Designing a minibinder against a DinB family protein

The target is a DinB family protein, or possibly one domain of it, from a Cyclobacteriaceae bacterium. The site is a largely helical surface with adjoining loops, facing two helices of a 78-residue binder.

Target sequence: MTEIQNLGKLVQRVYDGKAWHGPSVMDVLKNVDDTISRKKIGDSHSIVQLVLHMVSWRTFVTRRLLGDTTFELSDEDNFPEATDWSTALEKLEASQAELLKAIETISSDQLSEQVASRKYDFYVLLHGIIHHDIYHIGQILLIKKYVH

Starting binder: GDDDEDEEDDEEEFERFFDQMERFIQAVFILYYRLDNDDFDDDDDDDDDEEEEELLIRALQLPESYDRLFERLFRSRS

Folding the sequences together gives this model.
């Protein structure tokens, strides 16, 4: 199995996978509705804002994988304004489909290519987005556990 | 020159990031499973309670530090 195929499997498992490291994105979002999605700890970000933030970074990775060497996240796009929950979920589902599709278009040889205008290659970027999702899964778990 | 010895190189910085991230994820999931499973009675020792509390405190504090580190590493232009 190639390195890029393994990374694609990890991206998939983090999103809706079974019994890997703990709950997936879809696991932690189970039973979240619009009201729960507004909950947060203190002045931090709400669940809906964290999901949209994850979508933004998945979009950055997707666009850079597809060869858009000038795509950047603005400050506003990094943490977008909260939407209604159904809209955030639709964006998340679309981001997953597009990210997996973009990963399928590259070869393992491209993993060592430097991401334009960045200090890292696509290998680091793909591991970065995998860990980014897992980190925010942890934040969402904490919000659900400590905020009703 | 990019052989400045005073600066941490990018490879070391990313390696530290991934190592810290892996430890944070493990701590959060361990804490989550302990809080959800109600099995802390099997180890009814006061020292265990203090250790679990420290894990929770670390998990709550690391998120903010991670966000700042991730942005510096992945959003910064070179």
């Amino acid at each position: 199995m190639t390195e890029i195929q393994n990374l694609g499997k990890l991206v998939q498992r983090v999103y809706d996978g079974k019994a890997w490291h703990g709950p997936s994105v879809m696991d932690v979002l189970k039973n979240v509705d619009d009201t729960i999605s507004r909950k947060k700890i203190g002045d931090s970000h709400s669940i809906v804002q964290l999901v949209l933030h994850m979508v933004s970074w998945r979009t950055f990775v997707t666009r850079r994988l597809l060869g858009d060497t000038t795509f950047e996240l603005s400050d506003e796009d990094n943490f977008p304004e909260a939407t209604d929950w159904s809209t955030a979920l639709e964006k998340l589902e679309a981001s997953q489909a597009e990210l997996l599709k973009a990963i399928e278009t590259i070869s393992s040889d491209q993993l060592s290519e430097q991401v334009a205008s960045r200090k890292y290659d696509f290998y680091v970027l793909l591991h970065g987005i995998i860990h980014h999702d897992i980190y925010h899964i942890g934040q969402i778990l904490l919000i659900k556990k400590y905020v009703h | 020159g990019d052989d400045d010895e005073d600066e941490e190189d990018d490879e070391e910085e990313f390696e530290r990031f991934f190592d810290q991230m892996e430890r944070f994820i493990q701590a959060v999931f361990i804490l989550y499973y302990r809080l959800d499973n109600d099995d802390f009675d099997d180890d009814d020792d006061d020292d265990d309670d203090e250790e679990e509390e420290e894990l929770l405190i670390r998990a709550l504090q690391l998120p903010e530090s991670y966000d700042r580190l991730f942005e510096r590493l992945f959003r910064s232009r070179s």

Every structure here is predicted, and every verdict on binding is computed from those structures rather than measured. All replacements are made in the binder, each time on the best design so far, called the parent sequence.

1. Binder Phe29 rests on target His21, Gly22 and Pro23, while binder Arg75 meets target Trp57 and forms a salt bridge with target Asp75. With alanine in place of Phe29 and glycine in place of Arg75, is binding tighter or looser? Neither, in the prediction, so the parent sequence stays. Ala29 only grazes the surface, and the Gly75 backbone hydrogen-bonds to target Arg118. Neither old side chain seems essential.

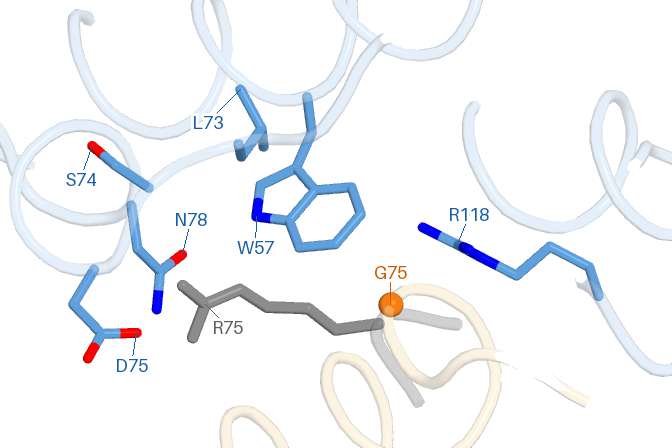
Glycine (orange) in place of Arg75 (gray), with target Trp57, Asp75 and Arg118 (blue). Only one of the repeated predictions is pictured each time, with dashes for its possible hydrogen bonds; some don't hold up in repeat predictions, and the text doesn't count them.

2. Binder Phe14 lies against target Tyr120 and Val124, and binder Pro63 hardly reaches the target. Does tryptophan in place of Phe14, with phenylalanine in place of Pro63, make a stronger or weaker binder? Stronger, by prediction, and both are kept. Trp14 retains those partners, while Phe63 covers target Tyr135, Gly138, Gln139 and Leu142. Filling that space and removing a proline from a helix plausibly help, though neither replacement is tested alone.

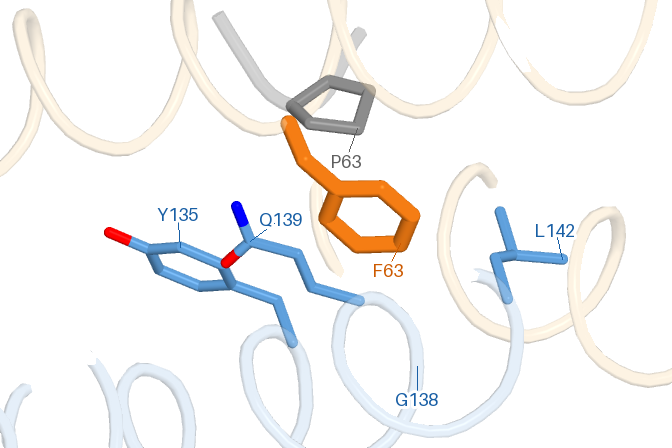
Phenylalanine in place of Pro63, with target Tyr135, Gly138, Gln139 and Leu142.

3. Binder Leu56 contacts target Leu142 and Tyr146, binder Glu71 hydrogen-bonds to target Asn78, binder Phe74 nestles among target Trp57, Tyr120 and Leu125, and binder Arg77 is peripheral. How does recognition change with glutamate in place of Leu56, phenylalanine in place of Glu71, methionine in place of Phe74 and asparagine in place of Arg77? Predicted recognition worsens greatly, and all are dropped. The complex cannot be modelled reliably, so no contacts explain why.

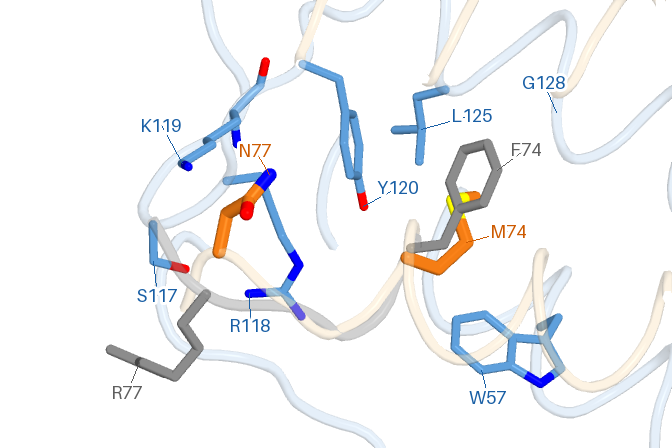
Methionine in place of Phe74 and asparagine in place of Arg77, with target Trp57, Arg118 and Tyr120.

4. Binder Glu22 skims target His131, and binder Arg75 pairs with target Asp75. Does threonine in place of Glu22, with valine in place of Arg75, hurt binding? Yes, it hurts predicted binding, and neither is kept. Thr22 hydrogen-bonds to target His131, Val75 retains only target Trp57, and binder Asp67 loses hydrogen bonds to target His53 and His132. Since glycine is tolerated at 75 in the first design, the missing salt bridge alone is an unlikely explanation.

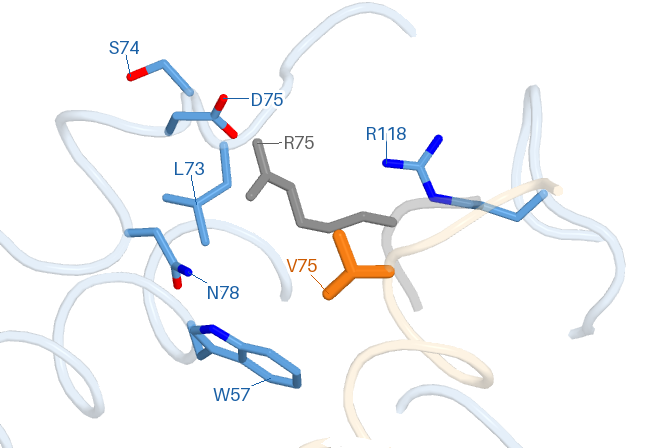
Valine in place of Arg75, with target Trp57, Leu73 and Asp75.

5. Binder Ile25 sits on target Ile134 and Tyr135, while binder Glu5, Ile57 and Arg77 make little or no contact. Is the hold tighter or looser with arginine in place of Glu5, leucine in place of Ile25, phenylalanine in place of Ile57 and glutamine in place of Arg77? Looser, as modelled, so the parent sequence stands. Leu25 keeps only target Ile134, and the others find no lasting partner. Isoleucine's shape may fit better here.

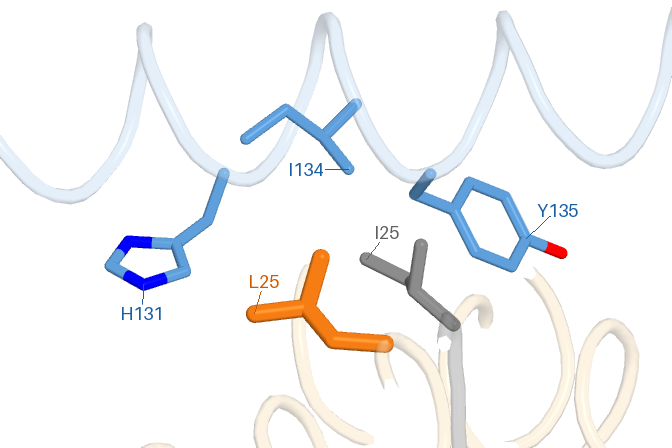
Leucine in place of Ile25, with target His131, Ile134 and Tyr135.

6. Binder Phe18, Ile25 and Phe63 line the target helix between Val124 and Leu142, and binder Ser76 brushes target Ser117. Do isoleucine in place of both Phe18 and Phe63, and glutamine in place of both Ile25 and Ser76, strengthen or weaken binding? They weaken computed binding and are discarded. Ile18 loses steady contact, both glutamines merely graze the target, and Ile63 keeps target Tyr135 and Gln139. Reduced hydrophobic packing is the likely cause.

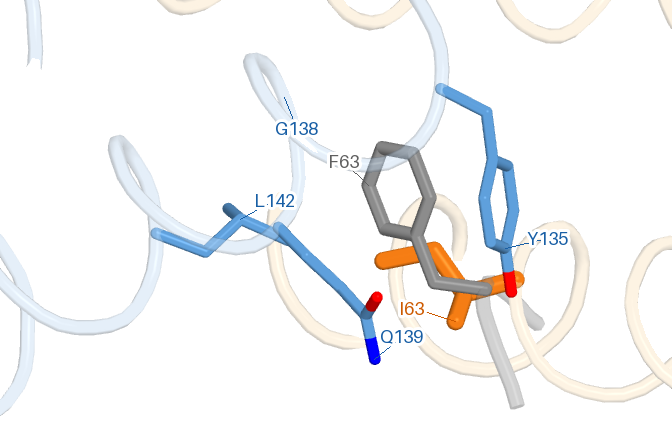
Isoleucine in place of Phe63, with target Tyr135, Gln139 and Leu142.

7. Binder Glu71 touches target Trp57 and Asn78, and binder Arg77 skirts target Glu72. How do asparagine in place of Glu71 and lysine in place of Arg77 alter recognition? Predicted recognition is about the same, and the parent sequence remains. Both new residues make only faint contact, suggesting that the hydrogen bond to target Asn78 is dispensable.

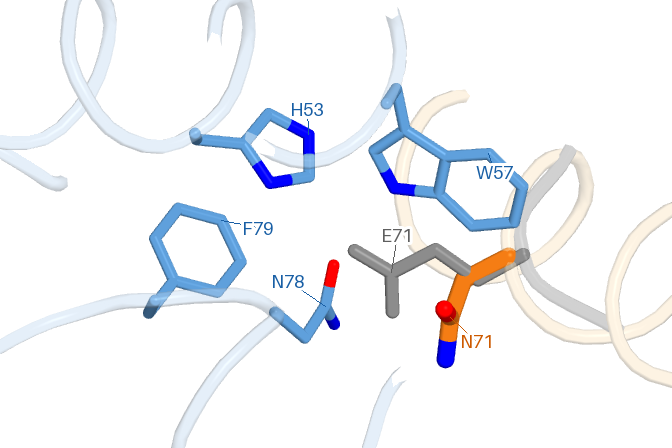
Asparagine in place of Glu71, with target Trp57 and Asn78.

8. Binder Glu52 forms a salt bridge with target Lys145, while binder Arg77 lies at the rim. Does arginine in place of Glu52, with lysine in place of Arg77, hurt? No, expected binding is essentially unchanged, and neither is adopted. Arg52 has no stable partner, and Lys77 leans on target Glu72. The bridge may be worth little, as is common for exposed ion pairs.

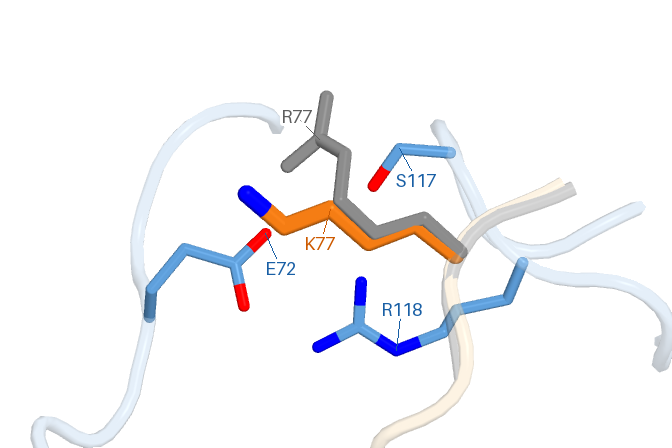
Lysine in place of Arg77, with target Glu72, Ser117 and Arg118.

9. Binder Tyr33 has no steady contact, whereas binder Phe74 meets target Trp57, Tyr120, Val124, Leu125 and Gly128. With phenylalanine in place of Tyr33 and methionine in place of Phe74, does the design bind more tightly or more loosely? More tightly, the prediction says, and it becomes the parent sequence. Phe33 stays off the interface, Met74 touches target Trp57, Phe60 and Tyr120, and binder Ser76 gains a backbone hydrogen bond with target Lys119. Flexible methionine may let the tail settle, but its share is unknown.

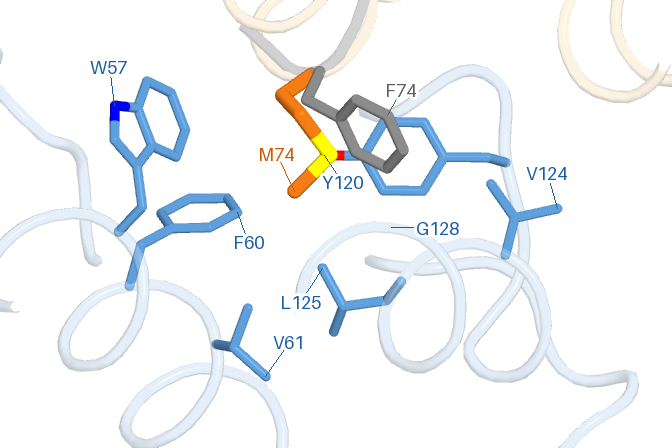
Methionine in place of Phe74, with target Trp57, Phe60 and Tyr120.

10. Binder Ile25 covers target Ile134 and Tyr135, and binder Arg75 hydrogen-bonds to the target backbone at Leu73 and Ser74. Is the binder stronger or weaker with arginine in place of Ile25 and glycine in place of Arg75? Far weaker, by prediction, so both are dropped. Arg25 contacts target His21 and Ile134, and the Gly75 backbone bonds to target Arg118. Given the earlier tolerance of glycine, a charge on hydrophobic surface is the likelier culprit.

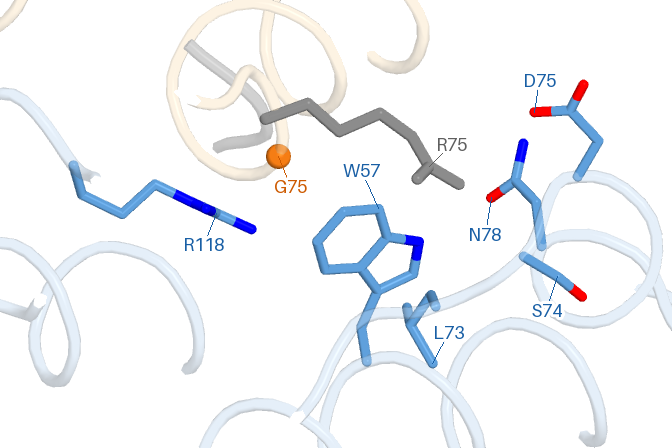
Glycine in place of Arg75, with target Leu73, Ser74 and Arg118.

11. Binder Met21 rests on target Tyr135, and binder Arg75 on target Trp57. What happens to recognition with isoleucine in place of Met21 and glutamine in place of Arg75? Modelled recognition hardly changes, and the parent sequence stays. Both keep those partners, while Ile21 adds target His131 and Gln75 hydrogen-bonds to target Arg118. The preserved packing may explain the tie.

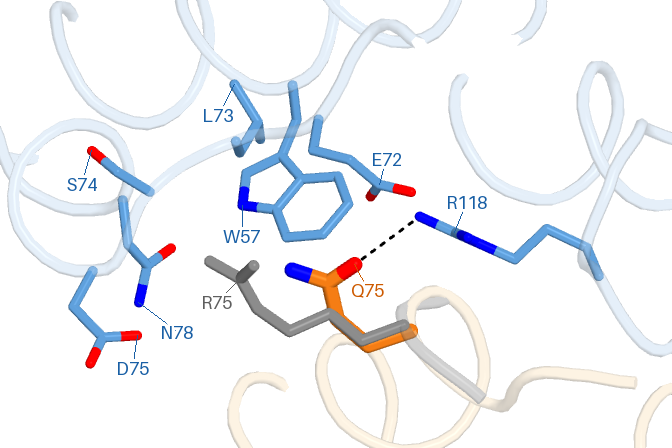
Glutamine in place of Arg75, with target Trp57 and Arg118.

12. Binder Asp10, in the first helix, lies against target Lys119. Does phenylalanine in place of Asp10 hurt binding? No, it helps predicted binding and is carried forward. The ring keeps target Lys119 and adds Tyr120 and Val124. This lone replacement earns the credit, probably by burying nonpolar surface that aspartate cannot cover.

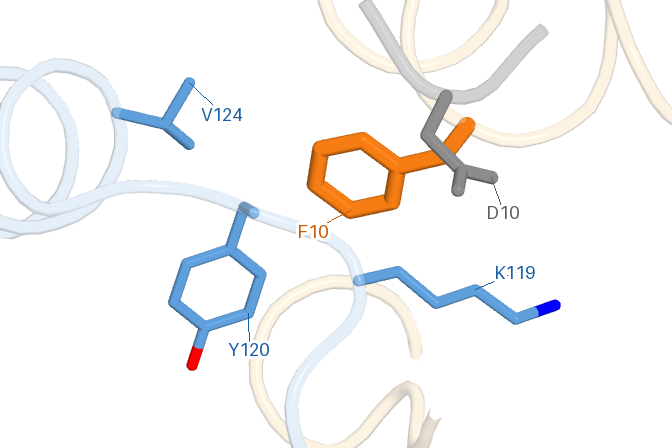
Phenylalanine in place of Asp10, with target Lys119, Tyr120 and Val124.

13. Binder Asp39 and Asp49 lack steady contacts, binder Tyr66 touches target Tyr135, and binder Met74 now meets target Trp57, Tyr120 and Leu125. Is binding tighter or looser with tyrosine in place of Asp39, histidine in place of Asp49, leucine in place of Tyr66 and phenylalanine in place of Met74? Tighter, as computed, and all are kept. Tyr39 and His49 remain unengaged, Leu66 keeps target Tyr135, and Phe74 regains target Val124 and Gly128. Fuller packing may help, although both residues tried at 74 appear in improved designs.

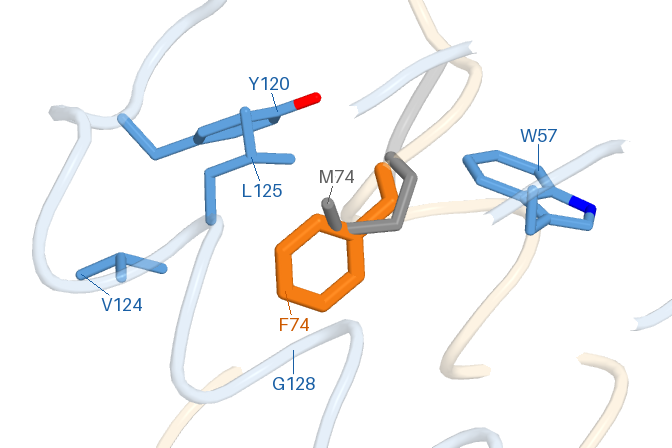
Phenylalanine in place of Met74, with target Trp57, Tyr120, Val124 and Gly128.

14. Binder Met21 spans target His131, Ile134 and Tyr135, and binder Ser78 hydrogen-bonds to the target backbone at Ser117 and Arg118. Do valine in place of Met21 and glutamine in place of Ser78 give a stronger or weaker binder? Weaker, in the prediction, and neither is retained. Val21 misses target Ile134, while Gln78 trades the bond to target Arg118 for one to target Gln114. Either loss could matter.

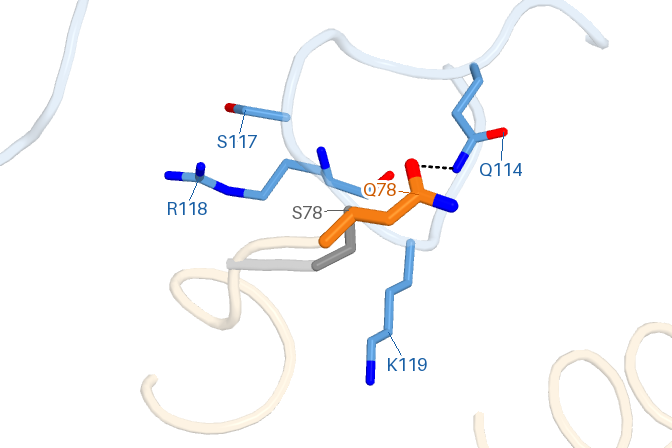
Glutamine in place of Ser78, with target Gln114, Ser117 and Arg118.

15. Binder Phe17 and Phe63 contact target Tyr135, binder Leu35 meets target Lys145 and Tyr146, and binder Arg75 pairs with target Asp75. How does recognition respond to methionine in place of Phe17, isoleucine in place of Leu35, leucine in place of Phe63 and lysine in place of Arg75? Predicted recognition stays level, so the parent sequence stands. Those contacts all survive while some others lapse, presumably because each replacement preserves hydrophobicity or charge.

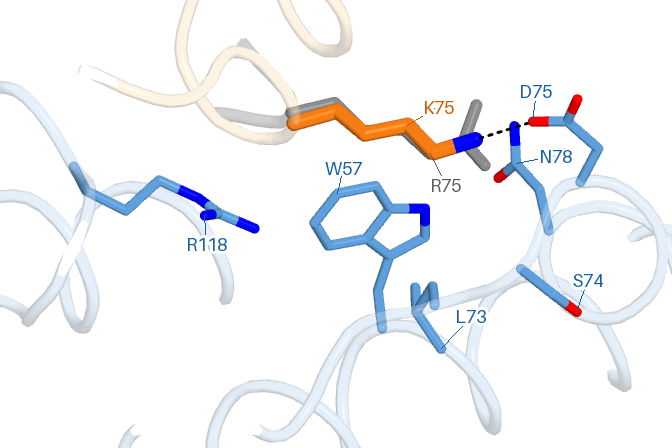
Lysine in place of Arg75, with target Trp57 and Asp75.

16. Binder Leu31 touches target Leu142, and binder Ser76 grazes target Ser117 and Arg118. Does valine in place of Leu31, with glutamate in place of Ser76, hurt binding? No, modelled binding is essentially unchanged, and neither is adopted. Both keep the same partners, suggesting some latitude at these positions.

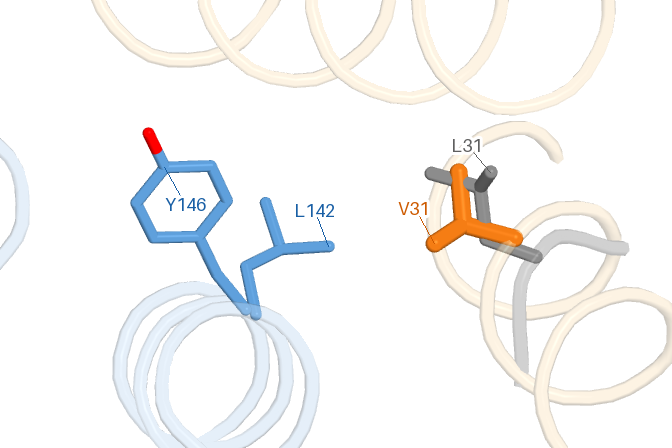
Valine in place of Leu31, with target Leu142 and Tyr146.

The best overall is design 13, predicted to bind far better than the start. It carries Phe10, Trp14, Phe33, Tyr39, His49, Phe63 and Leu66, with Phe74 restored.

Final binder: GDDDEDEEDFEEEWERFFDQMERFIQAVFILYFRLDNDYFDDDDDDDDHEEEEELLIRALQLFESLDRLFERLFRSRS

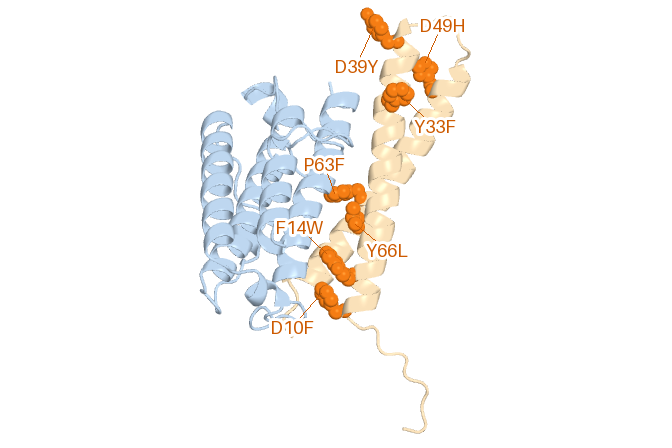
The final complex, with the target pale blue, the binder pale orange and side chains that differ from the start as orange spheres.

What, then, does this target want? The predictions favor broad hydrophobic coverage from target Tyr120 to Leu142. On the binder, that means aromatic rings at 10, 14 and 18, methionine or isoleucine at 21, isoleucine at 25, phenylalanine or leucine at 63, and phenylalanine or methionine at 74, beside target Trp57. Individual salt bridges appear to matter less. The predictions argue against polar or charged residues at binder position 25, proline at 63 and reduced packing at 18 or 21, though each warning comes from replacements made in combination.